Researcher: An isoleucine on a target helix, with a leucine one turn away, marks a greasy patch among charged and polar side chains. The target is a putative PIN-family toxin from a bacterial toxin-antitoxin system, and the binder is a nanobody.

Target: MPKQKPSKVIIDTNLWISFLIGKELQNLKDLIVTEKIQLISTEQLISELRIVVNRPKLQKYFDKEKVTELISLLNIVSEKVKIKKIESICRDPKDDFLLALSKQSKANYLVTGDKDLLEIKIYGRTEIITVKKFIVKIN

Starting nanobody: EVQLVESGGGLVQAGGSLRLFCAASGFTLSGRLVAWLRQAPGKRREWVALIFSDDSPYYADSVKDRFTISRDNAKNTVSLQMNSLKPEDTAIYFCARLDDYLILLWGQGTQVTVSS

Predicted complex (target, then binder):
């Protein structure tokens, strides 16, 4: 009777960049719009993506119009969360922002390739997983 | 002046149809991702339909096969045909487009009310 609630998922900025370079743009559209998950973002995450896609040396790897469209899509469909407090836990402050986002959004998954984050395994209710494990969970 | 204006909302009985329009002034909708979103009382705004730069449509599962998004470049509009309306479709409907600074632009919204 009740509909399943979608899992709340945070995807690391570096993974977004890897997906864009990997030329799997149709699969990426499908990931963003699927209702099996609810993507979580912040203004900071969206801003970092905008900065990266506008770097001149990366322009040869991107179809800029399609990449800009994917960022727009993410901005429209994701649940935006304002981060109020970031604790200094990790070496890289960017990783601390992802942990804060996980806690404040009550995310089920944080998807990353970052070994420092992966070694934490679980932060609050959030399971920190690789892309490979994430793909298995959403299929 | 840059504006998005939604229109076409109203009161309709369950099972009925409405067509919403999103009109842009001061900028173009052609070749751009445009979204229809809705917000029911006490709920988060949620997307319901998207039209991509290549006119490919995408729909939320809750409206799939009932709603159709389309673009009219000559009129600089995007429309949402809503068929087989249900009371749970009751919401303020907004259209949205990304501006040239990658900031999301919204209209004021148009109310859709579906009665039993």
């Amino acid at each position: 009777m009740p509909k399943q609630k979608p899992s709340k998922v945070i995807i690391d900025t570096n993974l977004w960049i890897s997906f864009l370079i990997g030329k799997e743009l149709q699969n990426l559209k499908d990931l963003i719009v699927t209702e099996k998950i609810q993507l979580i973002s912040t203004e900071q995450l969206i801003s970092e993506l905008r900065i990266v896609v506008n770097r001149p040396k990366l322009q040869k790897y991107f179809d800029k119009e399609k990449v800009t469209e994917l960022i727009s899509l993410l901005n429209i469909v994701s649940e935006k969360v304002k981060i109020k407090k970031i604790e200094s836990i990790c070496r890289d402050p960017k990783d601390d922002f992802l942990l804060a986002l996980s806690k404040q959004s009550k995310a089920n998954y944080l998807v990353t390739g970052d070994k420092d984050l992966l070694e934490i395994k679980i932060y609050g209710r959030t399971e920190i997983i690789t892309v490979k494990k994430f793909i298995v969970k959403i299929n | 002046e840059v504006q998005l204006v939604e229109s076409g909302g109203g009161l309709v009985q369950a099972g009925g149809s409405l067509r919403l329009f999103c009109a842009a002034s001061g900028f173009t909708l052609s070749g751009r991702l445009v979204a229809w979103l809705r917000q029911a009382p006490g709920k988060r705004r949620e997307w319901v339909a998207l039209i991509f730069s290549d006119d490919s449509p995408y729909y939320a599962d809750s409206v799939k096969d009932r709603f159709t998004i389309s673009r009219d470049n000559a009129k600089n509009t995007v429309s949402l045909q809503m068929n087989s309306l249900k009371p749970e479709d009751t919401a303020i409907y907004f259209c949205a487009r990304l501006d040239d600074y990658l900031i999301l632009l919204w209209g004021q919204g148009t109310q859709v009310t579906v009665s039993s």

Modeller: Every structure and binding effect here is predicted, not measured. Numbering runs sequentially along each chain, with no antibody scheme.

Researcher: In CDR1, the binder's L33 rests on the target's E69, S72 and L73. What does L33->N do?

Modeller: Computed binding goes down sharply, and no reliable pose emerges. An amide is probably a poor substitute for leucine against the hydrophobic L73.

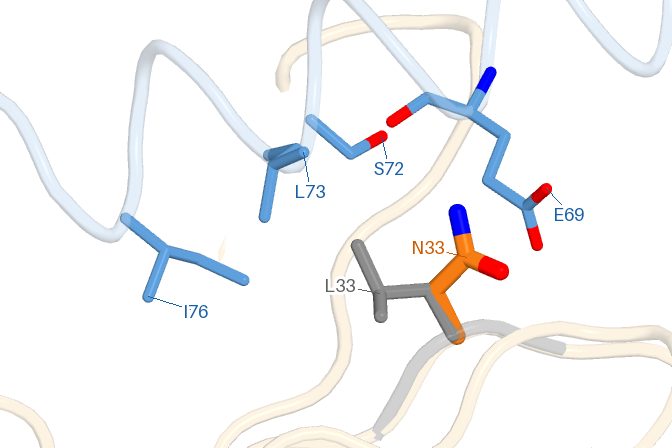
L33->N laid onto the earlier pose near E69, S72, L73 and I76, with the old side chain gray, the new one orange and target residues blue. Here and below, any dashes link polar atoms that lie close in one sampled model; the text counts only contacts that most of the models share.

Researcher: Y58 in CDR2 hydrogen-bonds to the target's Q26 and D30 and touches V33. And Y58->D?

Modeller: This variant is expected to be a much weaker binder, and its placement is uncertain. Aspartate removes the ring from V33 and may be repelled by D30.

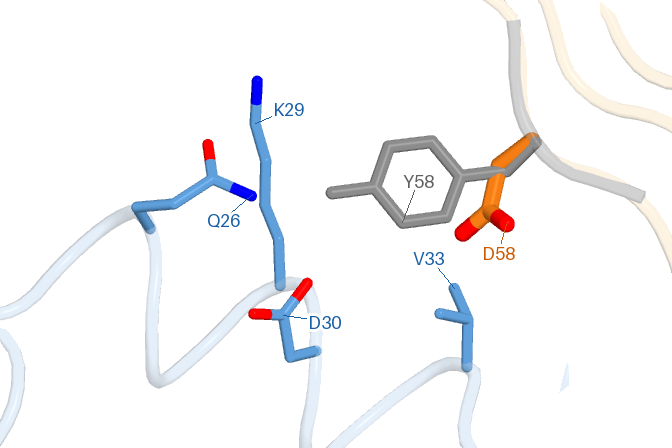
Y58->D laid onto the earlier pose near Q26, K29, D30 and V33.

Researcher: What about L50->Y, where the binder's CDR2 leucine meets the target's L73?

Modeller: Computed binding goes far down, without a dependable pose. Tyrosine may be too bulky for the space.

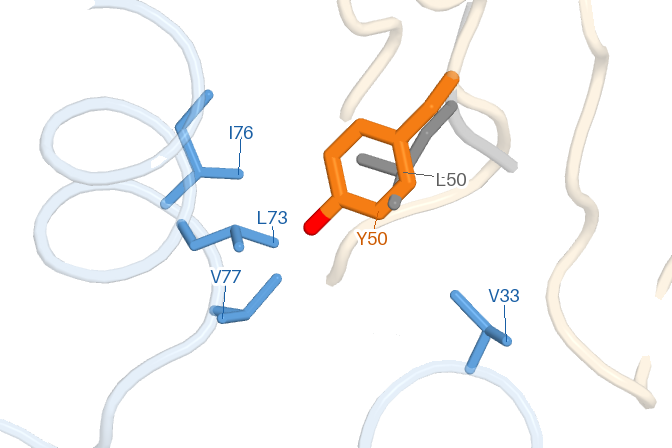
L50->Y with the target's V33, L73, I76 and V77.

Researcher: The binder's A35 lies against the target's I76. How does A35->S fare?

Modeller: It is expected to be a weaker binder, so the starting design remains the baseline. The pose is unsettled, but a hydroxyl against isoleucine would plausibly lose water without finding a partner.

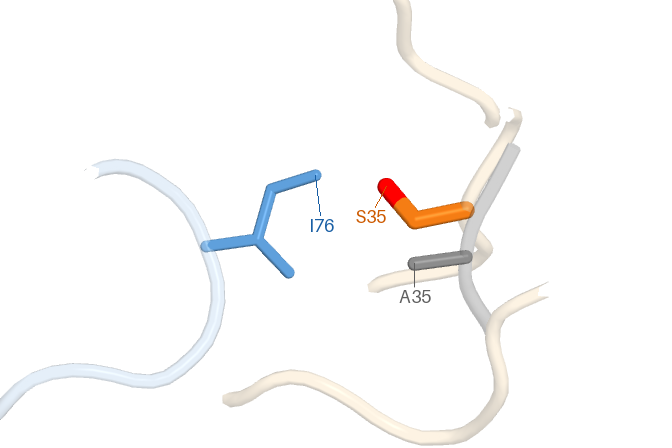
A35->S beside the target's I76.

Researcher: P57 in CDR2 has no consistent contact with the target. What happens with P57->T?

Modeller: Computed binding goes up a great deal, and this becomes the baseline. Threonine makes no lasting contact either. Elsewhere, the binder's W47 reaches the target's I76 and its L98 reaches T68 and I71, while its L50 and F52 lose L73. Replacing a rigid proline may let the loop settle differently, but the contacts don't establish a cause.

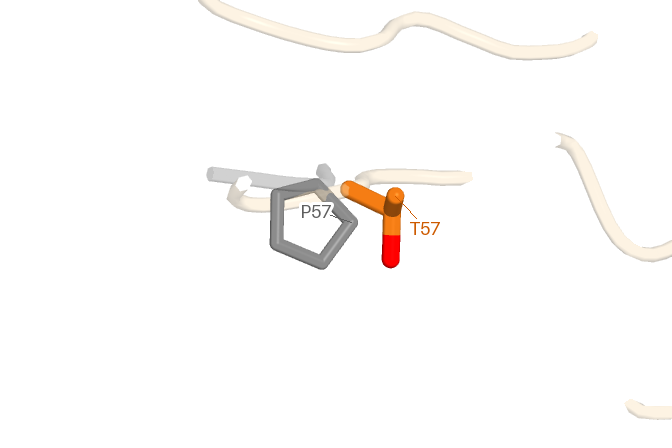
P57->T, with no target residue close enough to draw.

Researcher: The binder's F52 now leans on the target's K29 and E69. What follows from F52->H?

Modeller: A much weaker binder is expected, with no trustworthy pose. The smaller, more polar ring probably covers the carbon stretches of those side chains less well.

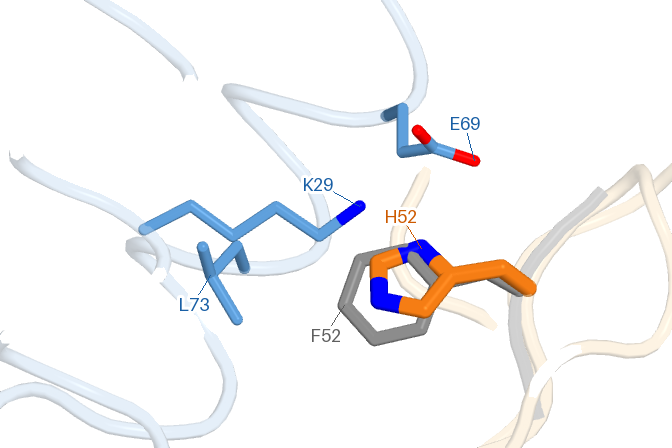
F52->H laid onto the earlier pose near K29, E69 and L73.

Researcher: In CDR3, L98 touches the target's T68, I71, S72 and N75. And L98->N?

Modeller: Computed binding goes up, and the mutation joins P57->T in the baseline. Asparagine stays against S72 and N75, hydrogen-bonding to the S72 backbone and to N75. The binder's L33 also gains I76, and its L50 regains L73. This polar part of the helix seems to suit a small neutral residue better than leucine.

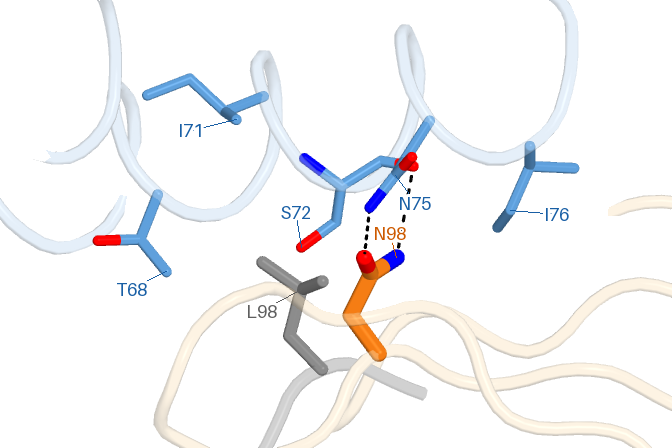
L98->N with the target's T68, I71, S72, N75 and I76.

Researcher: Consider L50->G/F52->I. The binder's L50 touches the target's L73, and F52 now spans K29, V33, E69 and L73.

Modeller: Computed binding goes down steeply, and the complex has no clear pose. Both mutations remove hydrophobic surface beside L73, a likely cost, though their shares can't be separated.

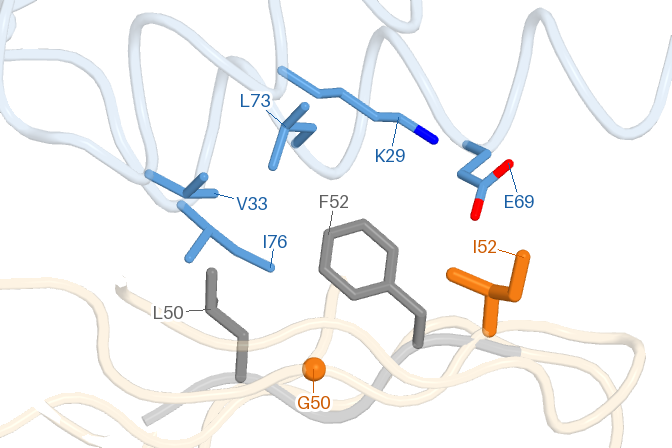
L50->G/F52->I with the target's K29, V33, E69, L73 and I76.

Researcher: How about F52->W/L102->H? F52 has those same partners, while L102 in CDR3 lies against the target's R50, T68 and I71, with backbone hydrogen bonds to R50 and N75.

Modeller: The pair is expected to be a far weaker binder. Tryptophan keeps K29, E69 and L73 but loses V33. Histidine keeps the packing and the N75 bond but loses the R50 bond. Either ring might fit badly, although such modest contact changes hardly explain so large a drop.

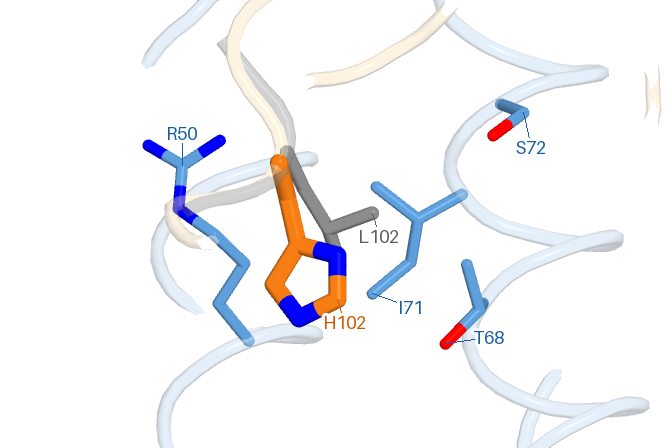
L102->H with the target's R50, T68, I71 and S72.

Researcher: The binder's N98 bonds to the target's S72 and N75, and its Y101 backbone bonds to R50. What does N98->P/Y101->N give?

Modeller: Computed binding is about level, and the baseline stays. Proline merely touches S72, while N101 preserves the backbone bond, which needs no particular side chain. The binder's Y58 also regains bonds to Q26 and D30. The hydrogen bonds at position 98 thus look dispensable, unless other changes compensate.

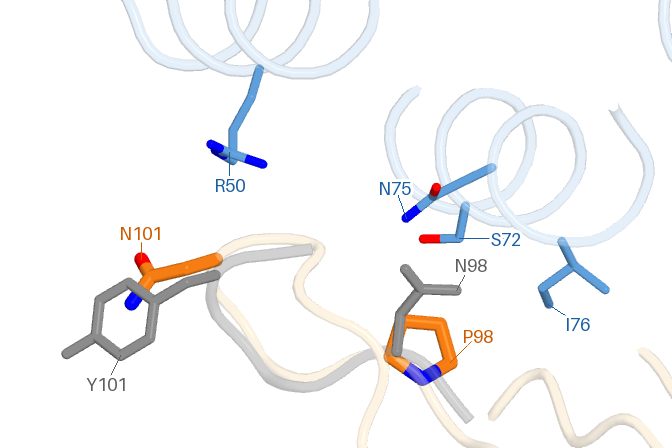
N98->P/Y101->N with the target's R50, S72, N75 and I76.

Researcher: I103 in CDR3 only grazes the target's R50 and N75. And I103->R?

Modeller: Computed binding hardly moves, so the mutation isn't kept. Arginine is just as loosely engaged, which suggests this side chain contributes little.

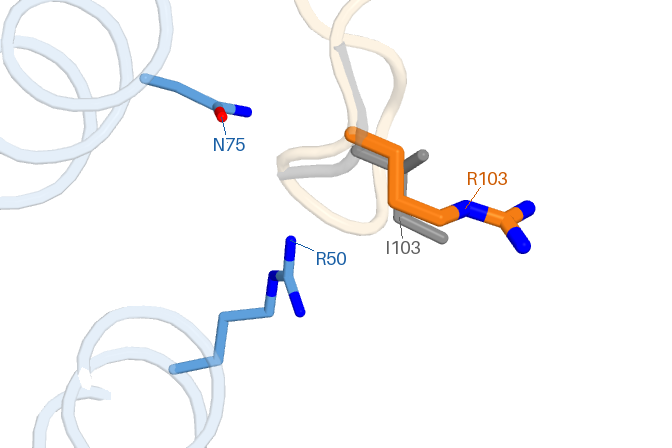
I103->R near the target's R50 and N75.

Researcher: Take F52->N/L102->I. The binder's F52 covers the target's K29, V33, E69 and L73, and L102 engages R50, T68, I71 and N75.

Modeller: Computed binding goes down heavily. Asparagine holds only E69, and isoleucine retains just I71 and the backbone bond to N75. Lost packing is the likely cause, but either mutation could be responsible.

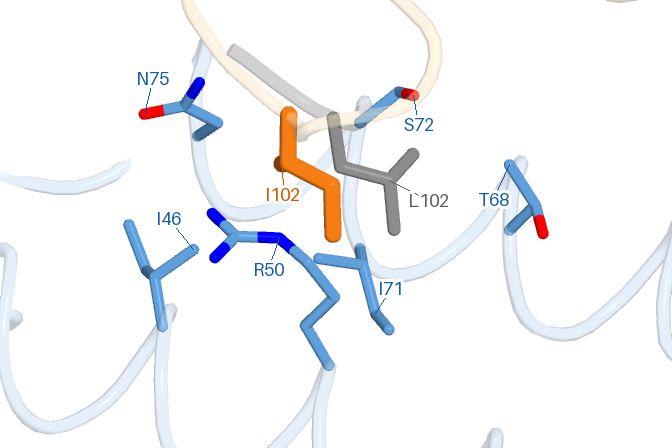
L102->I with the target's I46, R50, T68, I71, S72 and N75.

Researcher: What about Y58->H/I103->R? In the baseline, Y58 rests on the target's K29 and V33, and I103 skims R50 and N75.

Modeller: This variant is expected to be a stronger binder, and both mutations enter the baseline. Histidine keeps V33, and arginine only brushes N75. The binder's D61 gains packing on E35 and its L102 on S72, while Y101 loses its R50 bond. Since I103->R alone changes little, Y58->H probably drives the gain. A compact ring may cover V33 without bringing aspartate's negative charge near D30.

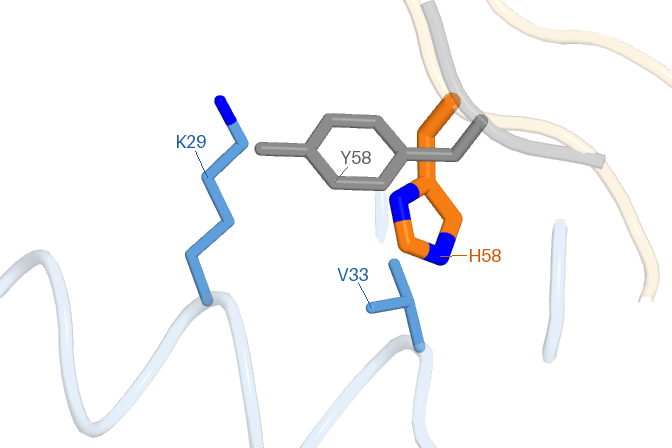
Y58->H with the target's K29 and V33.

Researcher: S56 in CDR2 is barely in reach of the target's K29. What comes of S56->G?

Modeller: Computed binding is essentially unchanged, and serine stays. Glycine has no regular contact, and the binder's D100 gains a backbone bond to R50. Position 56 appears peripheral.

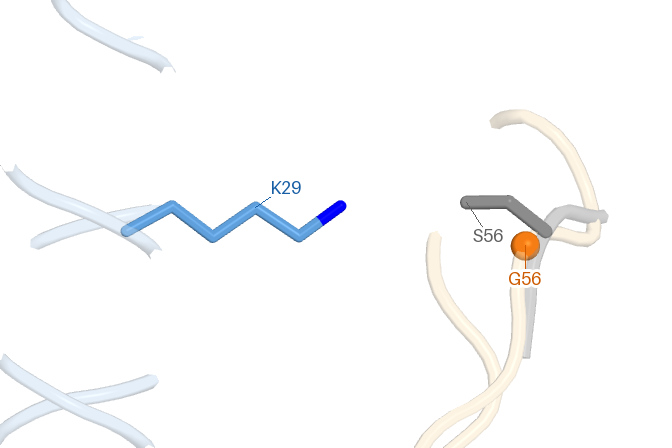
S56->G near the target's K29.

Researcher: The binder's N98 still touches the target's S72 and bonds to its backbone and to N75. And N98->D?

Modeller: Here computed binding goes down, and asparagine stays. Aspartate contacts and hydrogen-bonds to both S72 and N75, but the bond to the S72 backbone is gone. Since the proline variant manages without such bonds, the likelier cost is partly burying a negative charge.

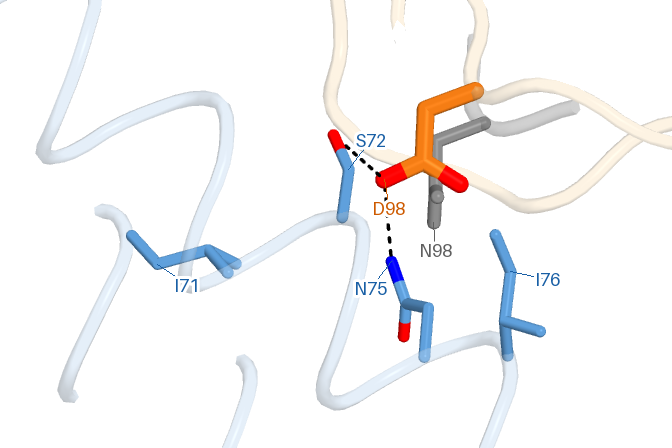
N98->D with the target's I71, S72, N75 and I76.

Researcher: Which design comes out best overall?

Modeller: The one carrying P57->T/Y58->H/L98->N/I103->R. It is expected to be a much stronger binder than the start, and its interface is modelled with confidence.

Final nanobody: EVQLVESGGGLVQAGGSLRLFCAASGFTLSGRLVAWLRQAPGKRREWVALIFSDDSTHYADSVKDRFTISRDNAKNTVSLQMNSLKPEDTAIYFCARNDDYLRLLWGQGTQVTVSS

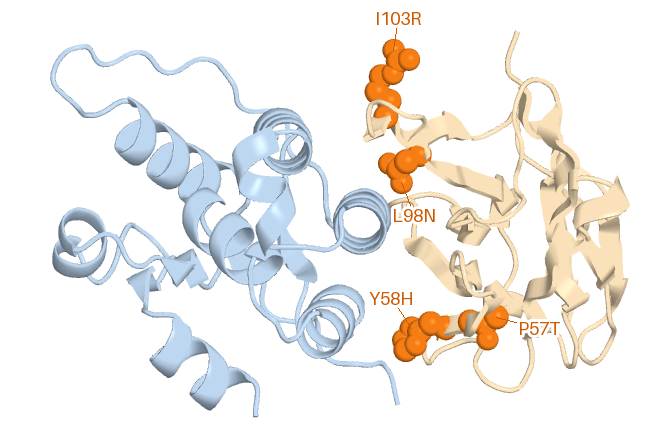
The final complex, target pale blue and binder pale orange, with side chains that differ from the start as orange spheres.

Researcher: So what does this target want from a binder?

Modeller: The predictions favor closely fitted hydrophobic side chains over the target's L73, I76 and V77, supplied by the binder's L33, A35, W47, L50 and L104. They favor phenylalanine at binder position 52, across K29, E69 and L73. Leucine at 102, against R50 and I71, looks worth keeping, though it is never changed alone.

Around that core, they favor a small neutral residue such as asparagine at 98 facing S72 and N75, probably histidine at 58 over V33, and threonine over proline at 57. The binder's S53 bonds to E69 and its framework R44 forms a salt bridge with E79, but neither is varied. Positions 56 and 103 appear tolerant.

The predictions argue against polar replacements at 33, 35 and 52, a bulky ring at 50, and aspartate at 58 or 98.